The target, a bacterial DUF3887 domain-containing protein: MLSPGGGRVAAAPPGPAPHAAPASGEPRANIVEKPDDEILALAKPLWRDLVKYSNEGKYGDFAKNFSSSLALAMNQVVAGHQFANSELARSLSDDFDALGTIRRGEHVTVLFRQRSTKKPGEWLGRLVLGYEDGKVRIFGASIF

The starting antibody Fv: VH: QITLKESGPTLVKPTQTLTLTCTFSGFSLTTSGIGVSWIRQPPGKALEWLASIEWNDAKFYNPSLKSRLTVTKDTSKNQVVLTMTNMDPVDTATYYCARSYYGLLDYWGQGTLVTVSS VL: DIQMTQSPSSLSTSVGDRVTITCRASQDIRKILAWYQQKPGKAPKLLIYDADKLESGVASRFSGSGSGTDFTFTISSLQPEDVATYFCQQYYNLPLTFGQGTKLEIK

Computed backbone of the complex, before any changes:
Amino acid sequence: MLSPGGGRVAAAPPGPAPHAAPASGEPRANIVEKPDDEILALAKPLWRDLVKYSNEGKYGDFAKNFSSSLALAMNQVVAGHQFANSELARSLSDDFDALGTIRRGEHVTVLFRQRSTKKPGEWLGRLVLGYEDGKVRIFGASIF
Amino acid sequence: QITLKESGPTLVKPTQTLTLTCTFSGFSLTTSGIGVSWIRQPPGKALEWLASIEWNDAKFYNPSLKSRLTVTKDTSKNQVVLTMTNMDPVDTATYYCARSYYGLLDYWGQGTLVTVSS
Amino acid sequence: DIQMTQSPSSLSTSVGDRVTITCRASQDIRKILAWYQQKPGKAPKLLIYDADKLESGVASRFSGSGSGTDFTFTISSLQPEDVATYFCQQYYNLPLTFGQGTKLEIK
Repeated sequence: MLSPGGGRVAAAPPGPAPHAAPASGEPRANIVEKPDDEILALAKPLWRDLVKYSNEGKYGDFAKNFSSSLALAMNQVVAGHQFANSELARSLSDDFDALGTIRRGEHVTVLFRQRSTKKPGEWLGRLVLGYEDGKVRIFGASIF
Repeated sequence: QITLKESGPTLVKPTQTLTLTCTFSGFSLTTSGIGVSWIRQPPGKALEWLASIEWNDAKFYNPSLKSRLTVTKDTSKNQVVLTMTNMDPVDTATYYCARSYYGLLDYWGQGTLVTVSS
Repeated sequence: DIQMTQSPSSLSTSVGDRVTITCRASQDIRKILAWYQQKPGKAPKLLIYDADKLESGVASRFSGSGSGTDFTFTISSLQPEDVATYFCQQYYNLPLTFGQGTKLEIK
């Protein structure tokens, strides 16, 4: 589910204070600066895990890579239960295709062609990624 | 008023199949996040989750018992049915059905004791 | 599977005393934990959900706390009607799993 307002769509972490930066000097990254093939390489394993955990009923693990802002905006177990709650219950195929990327601000949306193991047709998957504390995190996930 | 009630045989012979029906009222098994779960409690022992069926017809089974369990629903009758094959005396327990709300078991039936003996 | 380990297994104390029961999860379950009361021959009754939220109609002497792997259930002042077995349950992942229970008695 993409959360244009309810999940705080612009829920990137606040910028660091202007005083001392960390001494180790890790580069500050913005995911939108990565080329598409690197973004897709990050996104595909994350989407595969969401599919797996949704099918298995492991709804806590489903949310393990959520950003802290997404985790606060919605109950993570609810997100897992609702992810494939209509025509796709326990029937998400692991045969999906990445369709492309859309960059905005500090987030990238990766689009997937998602299929079912039980029903014909294709669904649109949307995965919103960004950095939080130097790690790639999920800021939104939904299937239409 | 939300209620659930278990019905079925109270005595089963080893190797037989147990069929239990949960009849509920006060809620619909079509509401997002709502399901019905089956839980058992052997005398003097801990509760063990058996199976769940959710509003979207998702069915989940305890992996240790998966080959023996089937859960189905009939939303027009407000019923959920549990079938457990190849019963053994160790399966003697009180069997409960409960309403699940995103995995939380907020309303329970009174339970039915099923004894498995020859 | 997520194992729930509960302590103590039994507890005997006096009316008015503070009761504390603990539950430990085998992995981080955040706050996705419930506490139940079960009186002999009766079905369990939900008391606490999301680790620290009181279910509607439950007396305020019951409370819960914790996050991650370590959780605590408290009765602030034990009443005679609180004689029961108490157990925790995680609903973070399937399979749903329960603590072994704590039998609470009055001296």

The site comprised the target stretch from Glu56 to Asp61, a mostly helical run from Gln76 to Gln82, and loop residues Ala89 and Arg90. Light CDR3 lay along the first stretch, light CDR1 and heavy CDR3 met the second, and heavy CDR2 reached all three. Numbering is sequential along each chain.

All structures and binding effects described here were inferred by computation, and none was observed experimentally. Each design was built on the best one so far, called the template, which at first was the starting Fv.

The heavy N56Q + light Y92N variant was expected to bind much more weakly than the template. Heavy Asn56 had rested on target Ala89, while light Tyr92 had packed against target Gly60 and Asp61 and hydrogen-bonded to the Gly60 backbone. The variant could not be placed reliably, so its contacts were unknown, though losing the aromatic ring was a plausible cost.

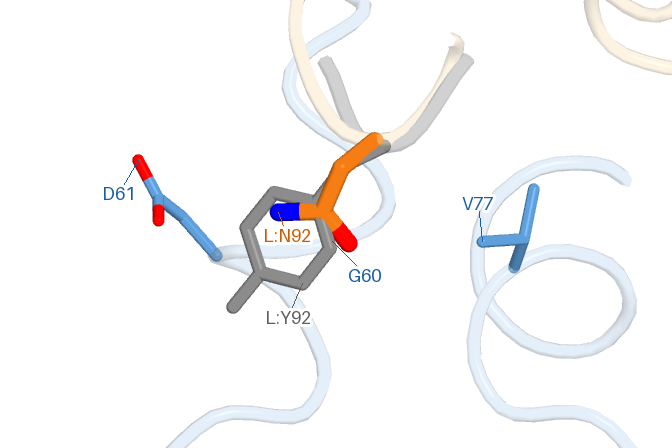
Light Y92N laid onto the template's pose, with the old side chain gray, the new one orange, and target Gly60, Asp61 and Val77 blue. In every panel, a dashed line is a polar contact in that particular model; a bond that most other predictions lack is treated as absent in the text.

For heavy E54Q + light Y92R, predicted affinity was far lower than the template's. Heavy Glu54 had only grazed target Tyr59 and His81. Arginine at light 92 might in principle have paired with target Asp61, but no dependable pose emerged, suggesting that a flexible cation was a poor substitute for the ring, or that the glutamate's charge mattered.

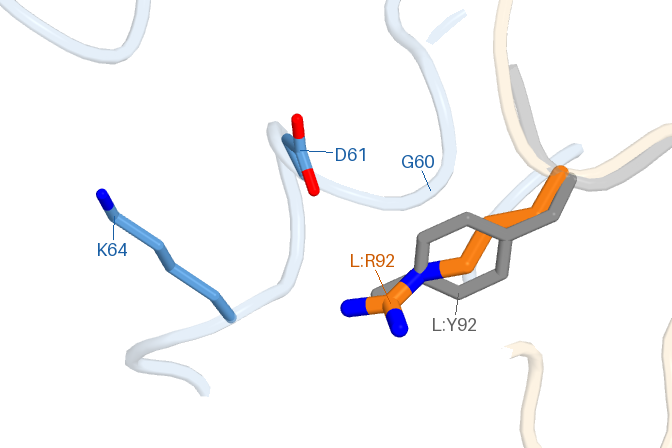
Light Y92R laid onto the template's pose, beside target Gly60, Asp61 and Lys64.

Computed affinity after heavy W55T + light N93Y was sharply reduced. Heavy Trp55 had lain against target His81, and light Asn93 had packed against target Lys58 while hydrogen-bonding to Asp61 and the backbone of Gly60 and Asp61. The new binding mode was unresolved. Threonine offered less packing surface, and tyrosine was probably too large for the amide's polar niche.

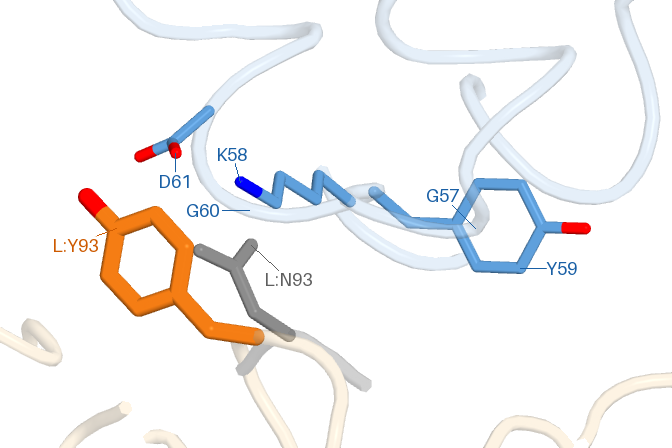
Light N93Y laid onto the template's pose, along target Gly57 to Asp61.

The heavy F60Q + light Y92H design was predicted to bind far more weakly than the template. Heavy Phe60 had covered target Glu56, Gly57 and Arg90. Both mutations put smaller, more polar groups at packing positions, but without a trustworthy pose the contacts could not explain the loss.

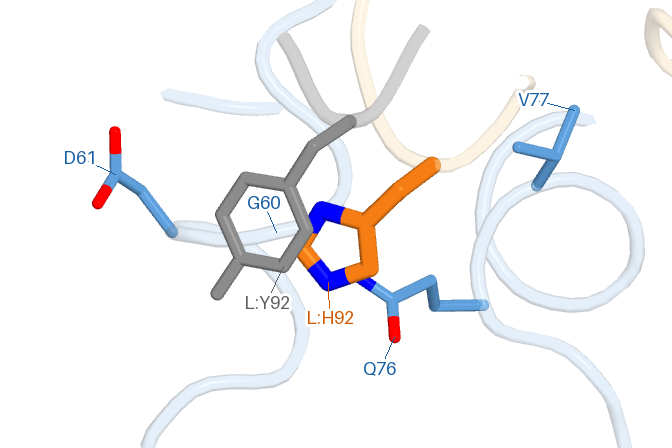
Light Y92H with target Gly60, Asp61, Gln76 and Val77.

For heavy F60Q + light Y92F, modelled affinity was far higher, and this design became the template. Heavy Gln60 traded the ring's packing for a hydrogen bond to target Tyr59. Light Phe92 lost the side-chain hydrogen bond to target Gly60 but kept the backbone pairing and its packing. The pose shifted, bringing heavy Trp55 onto target Gln82, light Leu94 onto target Tyr59, and light Asn93 into a hydrogen bond with that tyrosine's backbone. Since the previous design also carried F60Q, phenylalanine was clearly preferred to histidine at light 92, perhaps for its larger nonpolar face.

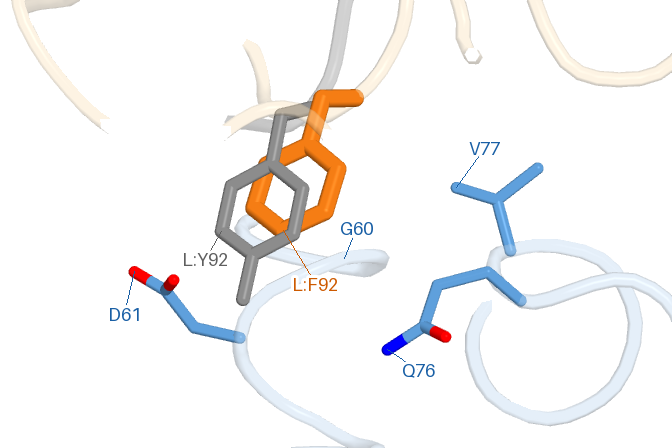
Light Y92F with target Gly60, Asp61, Gln76 and Val77.

Predicted affinity after heavy W55P + Q60W was greatly reduced. Heavy Pro55 made no lasting contact where tryptophan had spanned target His81 and Gln82. Heavy Trp60 gave up the bond to target Tyr59 and settled against Asn55, Glu56, Gly57 and Arg90. That added packing apparently did not repay the losses, and proline may also have strained the loop.

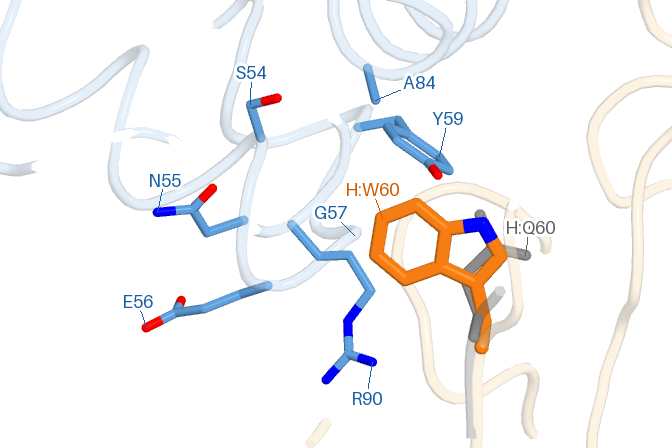
Heavy Q60W with target Asn55, Glu56, Gly57, Tyr59 and Arg90.

The heavy K59Y + light F92Y variant was expected to bind more strongly than the template, and both mutations were carried forward. The restored hydroxyl on light Tyr92 brought back its side-chain bond to the target Gly60 backbone. Heavy residue 59 only brushed target Arg90 before and after, but nearby heavy Asn56 gained a hydrogen bond to the target His81 backbone. Either the hydroxyl or an adjustment of heavy CDR2 could have helped.

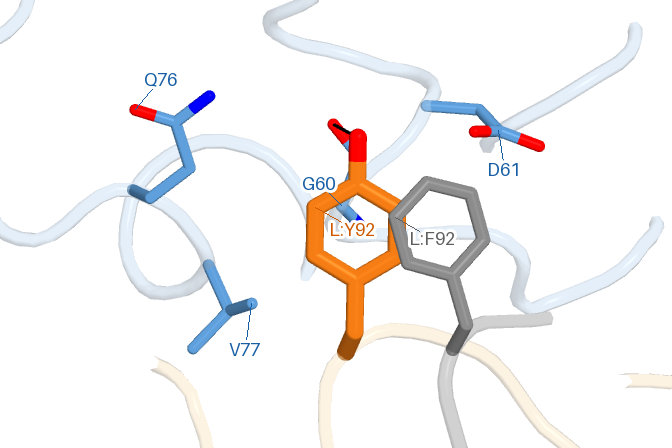
Light F92Y with target Gly60, Asp61, Gln76 and Val77.

For heavy E54D + L104V, computed affinity was similar to that of the template, which was retained. The shorter heavy Asp54 lost the hydrogen bond that glutamate now made to target His81, while heavy Val104 met target Leu2 where leucine had lacked a stable contact. The effects may have cancelled, or both may have been small.

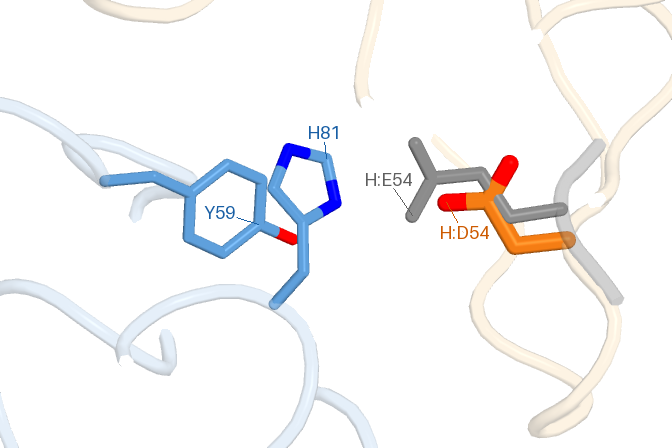
Heavy E54D with target Tyr59 and His81.

Modelled affinity after heavy Y101D + Y102F fell steeply. Heavy Phe102 still packed against target Val78 and His81 but lost the tyrosine's packing and hydrogen bond with Gln82. The bond from heavy Asn56 to target His81 also disappeared. Heavy position 101 had no persistent contact in either form, yet an indirect cost from its new charge could not be excluded.

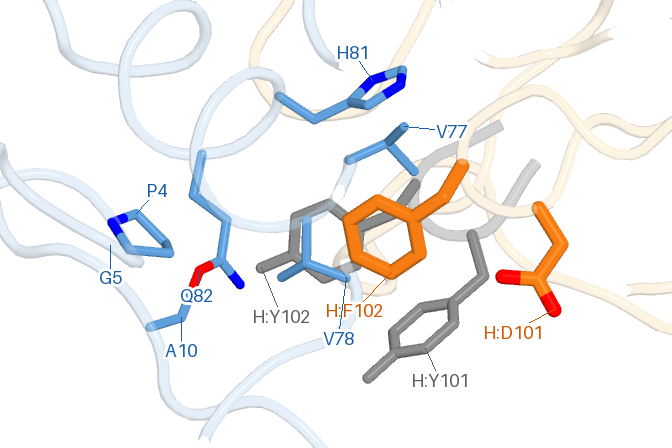
Heavy Y101D + Y102F with target Pro4, Val78, His81 and Gln82.

The heavy R99D + light Y92G design was predicted to bind much more weakly than the template, and it yielded no reliable pose. Glycine removed the ring that had lain over target Gly60 and Asp61. Heavy Arg99 had not consistently touched the target, although reversing a charge at the base of heavy CDR3 could have disturbed that loop.

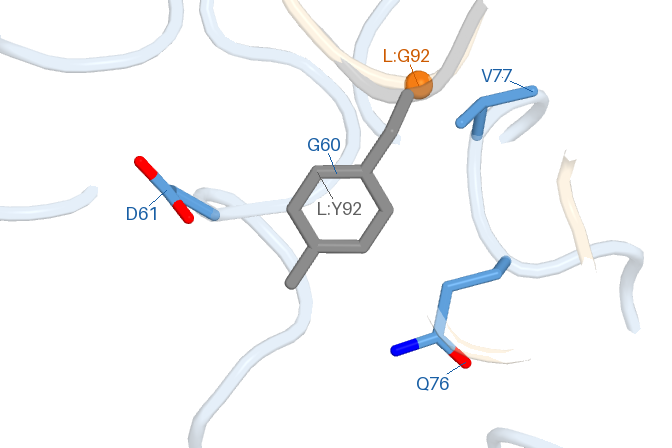
Light Y92G laid onto the template's pose, near target Gly60, Asp61, Gln76 and Val77.

For heavy E54S + light L94S, expected affinity was far lower than the template's. Heavy Glu54 had bonded to target His81, and light Leu94 had paired backbones with target Gly57 while packing against Gly57 and Tyr59. The variant's placement was uncertain, but serine was presumably too short to reproduce either side chain's role.

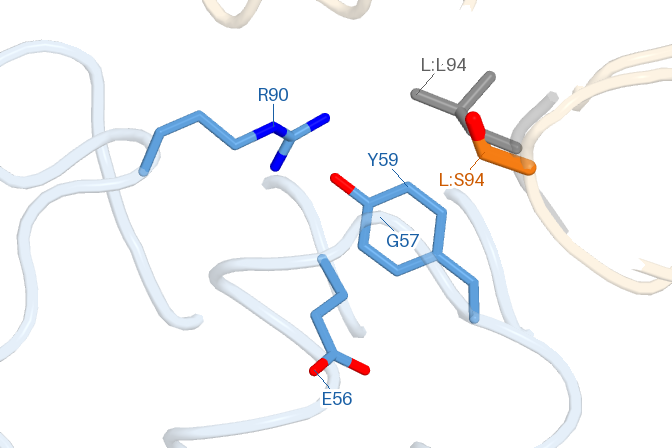
Light L94S with target Glu56, Gly57, Tyr59 and Arg90.

Predicted affinity after light Y91W + L94D was reduced. Light Trp91 packed against target Val77, which tyrosine had scarcely reached. Light Asp94 kept the contacts with target Gly57 and added a backbone hydrogen bond to Lys58. Heavy Tyr59 and Tyr102 gained bonds to target Lys118 and His81, respectively. However, target Tyr59 lost both its packing with light 94 and its bond to heavy Gln60, which may have outweighed those gains.

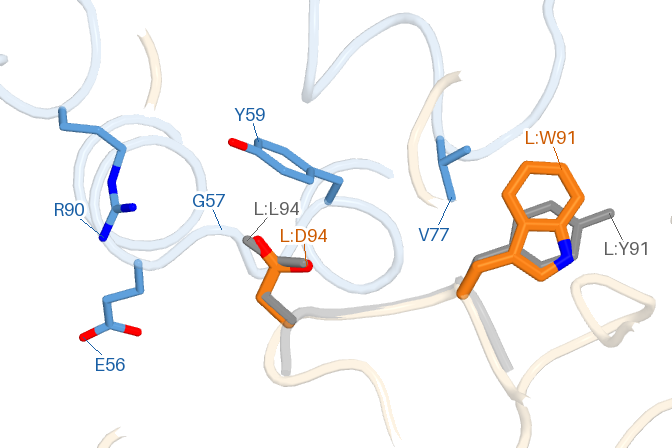
Light Y91W + L94D with target Gly57, Tyr59 and Val77.

The light Q27K + I32Y variant was expected to bind far more weakly than the template. Light Lys27 turned a marginal contact with target Asp61 into a salt bridge, and light Tyr32 hydrogen-bonded to target Gln76 but lost isoleucine's packing against Val77. The pose moved, and heavy CDR2 formed different contacts with target His81 and Arg90. Heavy Trp55 no longer packed against target Gln82, nor heavy Tyr102 against His81. The bulkier residue at light 32 may have pushed the Fv out of register.

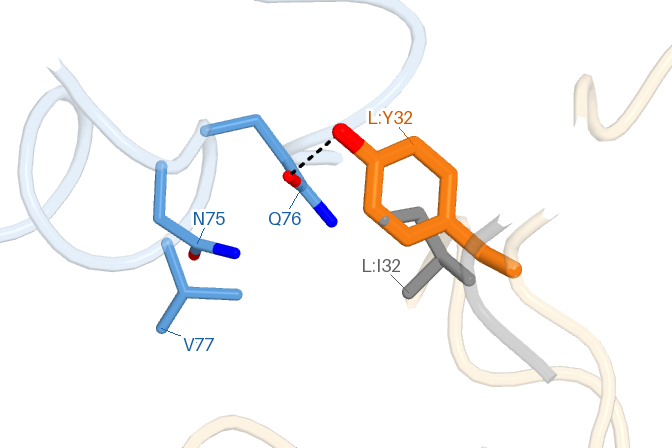
Light I32Y with target Asn75, Gln76 and Val77.

For heavy T31D + Y101D, computed affinity was far below the template's. Neither position held a stable target contact before or after, so the contacts did not explain the result. Both designs containing Y101D fared badly, hinting at a structural role for heavy Tyr101, but that mutation was never tested alone.

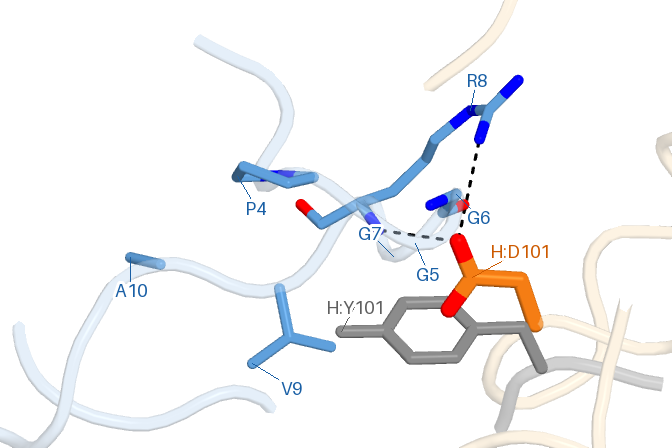
Heavy Y101D with target Pro4 to Ala10.

Modelled affinity after heavy W55H + light N93T was greatly reduced, and no credible pose was found. Histidine offered less surface than tryptophan to target His81 and Gln82. Threonine lacked the amide with which light Asn93 had engaged target Asp61 and the backbone from Tyr59 to Asp61. Either change could have been responsible.

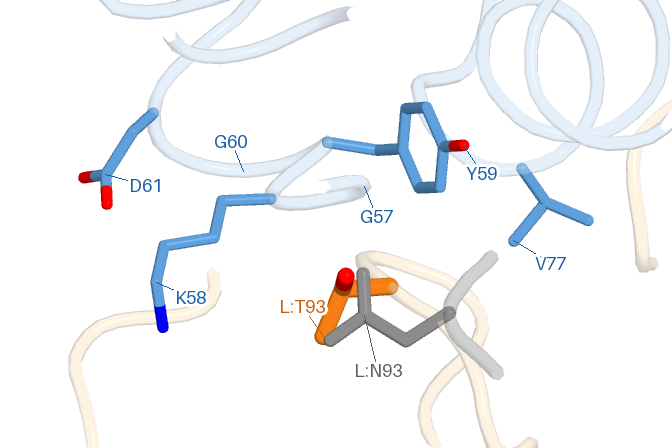
Light N93T with target Gly57 to Asp61 and Val77.

The best design overall was heavy K59Y + F60Q, with light 92 back at its original tyrosine. It had a confidently modelled interface and was predicted to bind far more strongly than the starting Fv.

Its sequence: VH: QITLKESGPTLVKPTQTLTLTCTFSGFSLTTSGIGVSWIRQPPGKALEWLASIEWNDAYQYNPSLKSRLTVTKDTSKNQVVLTMTNMDPVDTATYYCARSYYGLLDYWGQGTLVTVSS VL: DIQMTQSPSSLSTSVGDRVTITCRASQDIRKILAWYQQKPGKAPKLLIYDADKLESGVASRFSGSGSGTDFTFTISSLQPEDVATYFCQQYYNLPLTFGQGTKLEIK

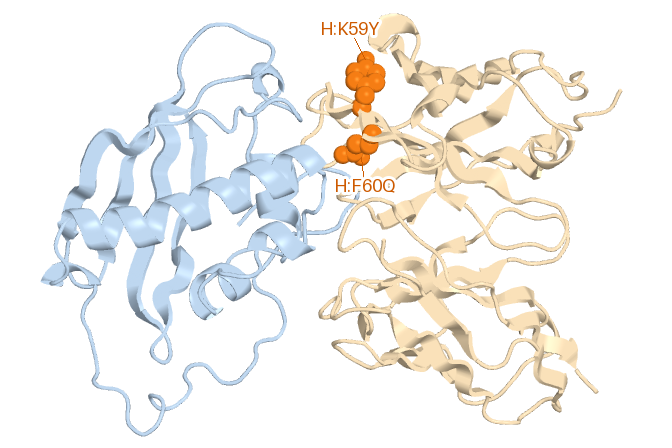
The final complex, with the target pale blue, the Fv pale orange, and heavy K59Y + F60Q as orange spheres.

Along target Gly57 to Asp61, the predictions favored a light CDR3 that paired with the target's backbone, using tyrosine or phenylalanine at 92, a compact amide at Asn93 and a hydrophobic Leu94. Target Tyr59 appeared best served by that leucine together with a hydrogen bond from heavy Gln60. At target His81 and Gln82, the preferred design combined broad aromatics, heavy Trp55 and Tyr102, with hydrogen bonds from heavy Ser32, Glu54, Asn56 and Tyr102. Light Arg30 and Ile32 covered target Gln76 and Val77. Heavy Tyr59 belonged to the best combination, although its own contribution remained unresolved.

Because mutations came in pairs, the cautions were provisional. The predictions disfavored small or more polar replacements at light 92 and 94, replacing light Asn93, shrinking heavy Trp55, enlarging light Ile32 and putting aspartate at heavy 99 or 101. New polar contacts, even a salt bridge, brought no predicted gain when packing against target Tyr59 or the His81 helix was lost alongside them.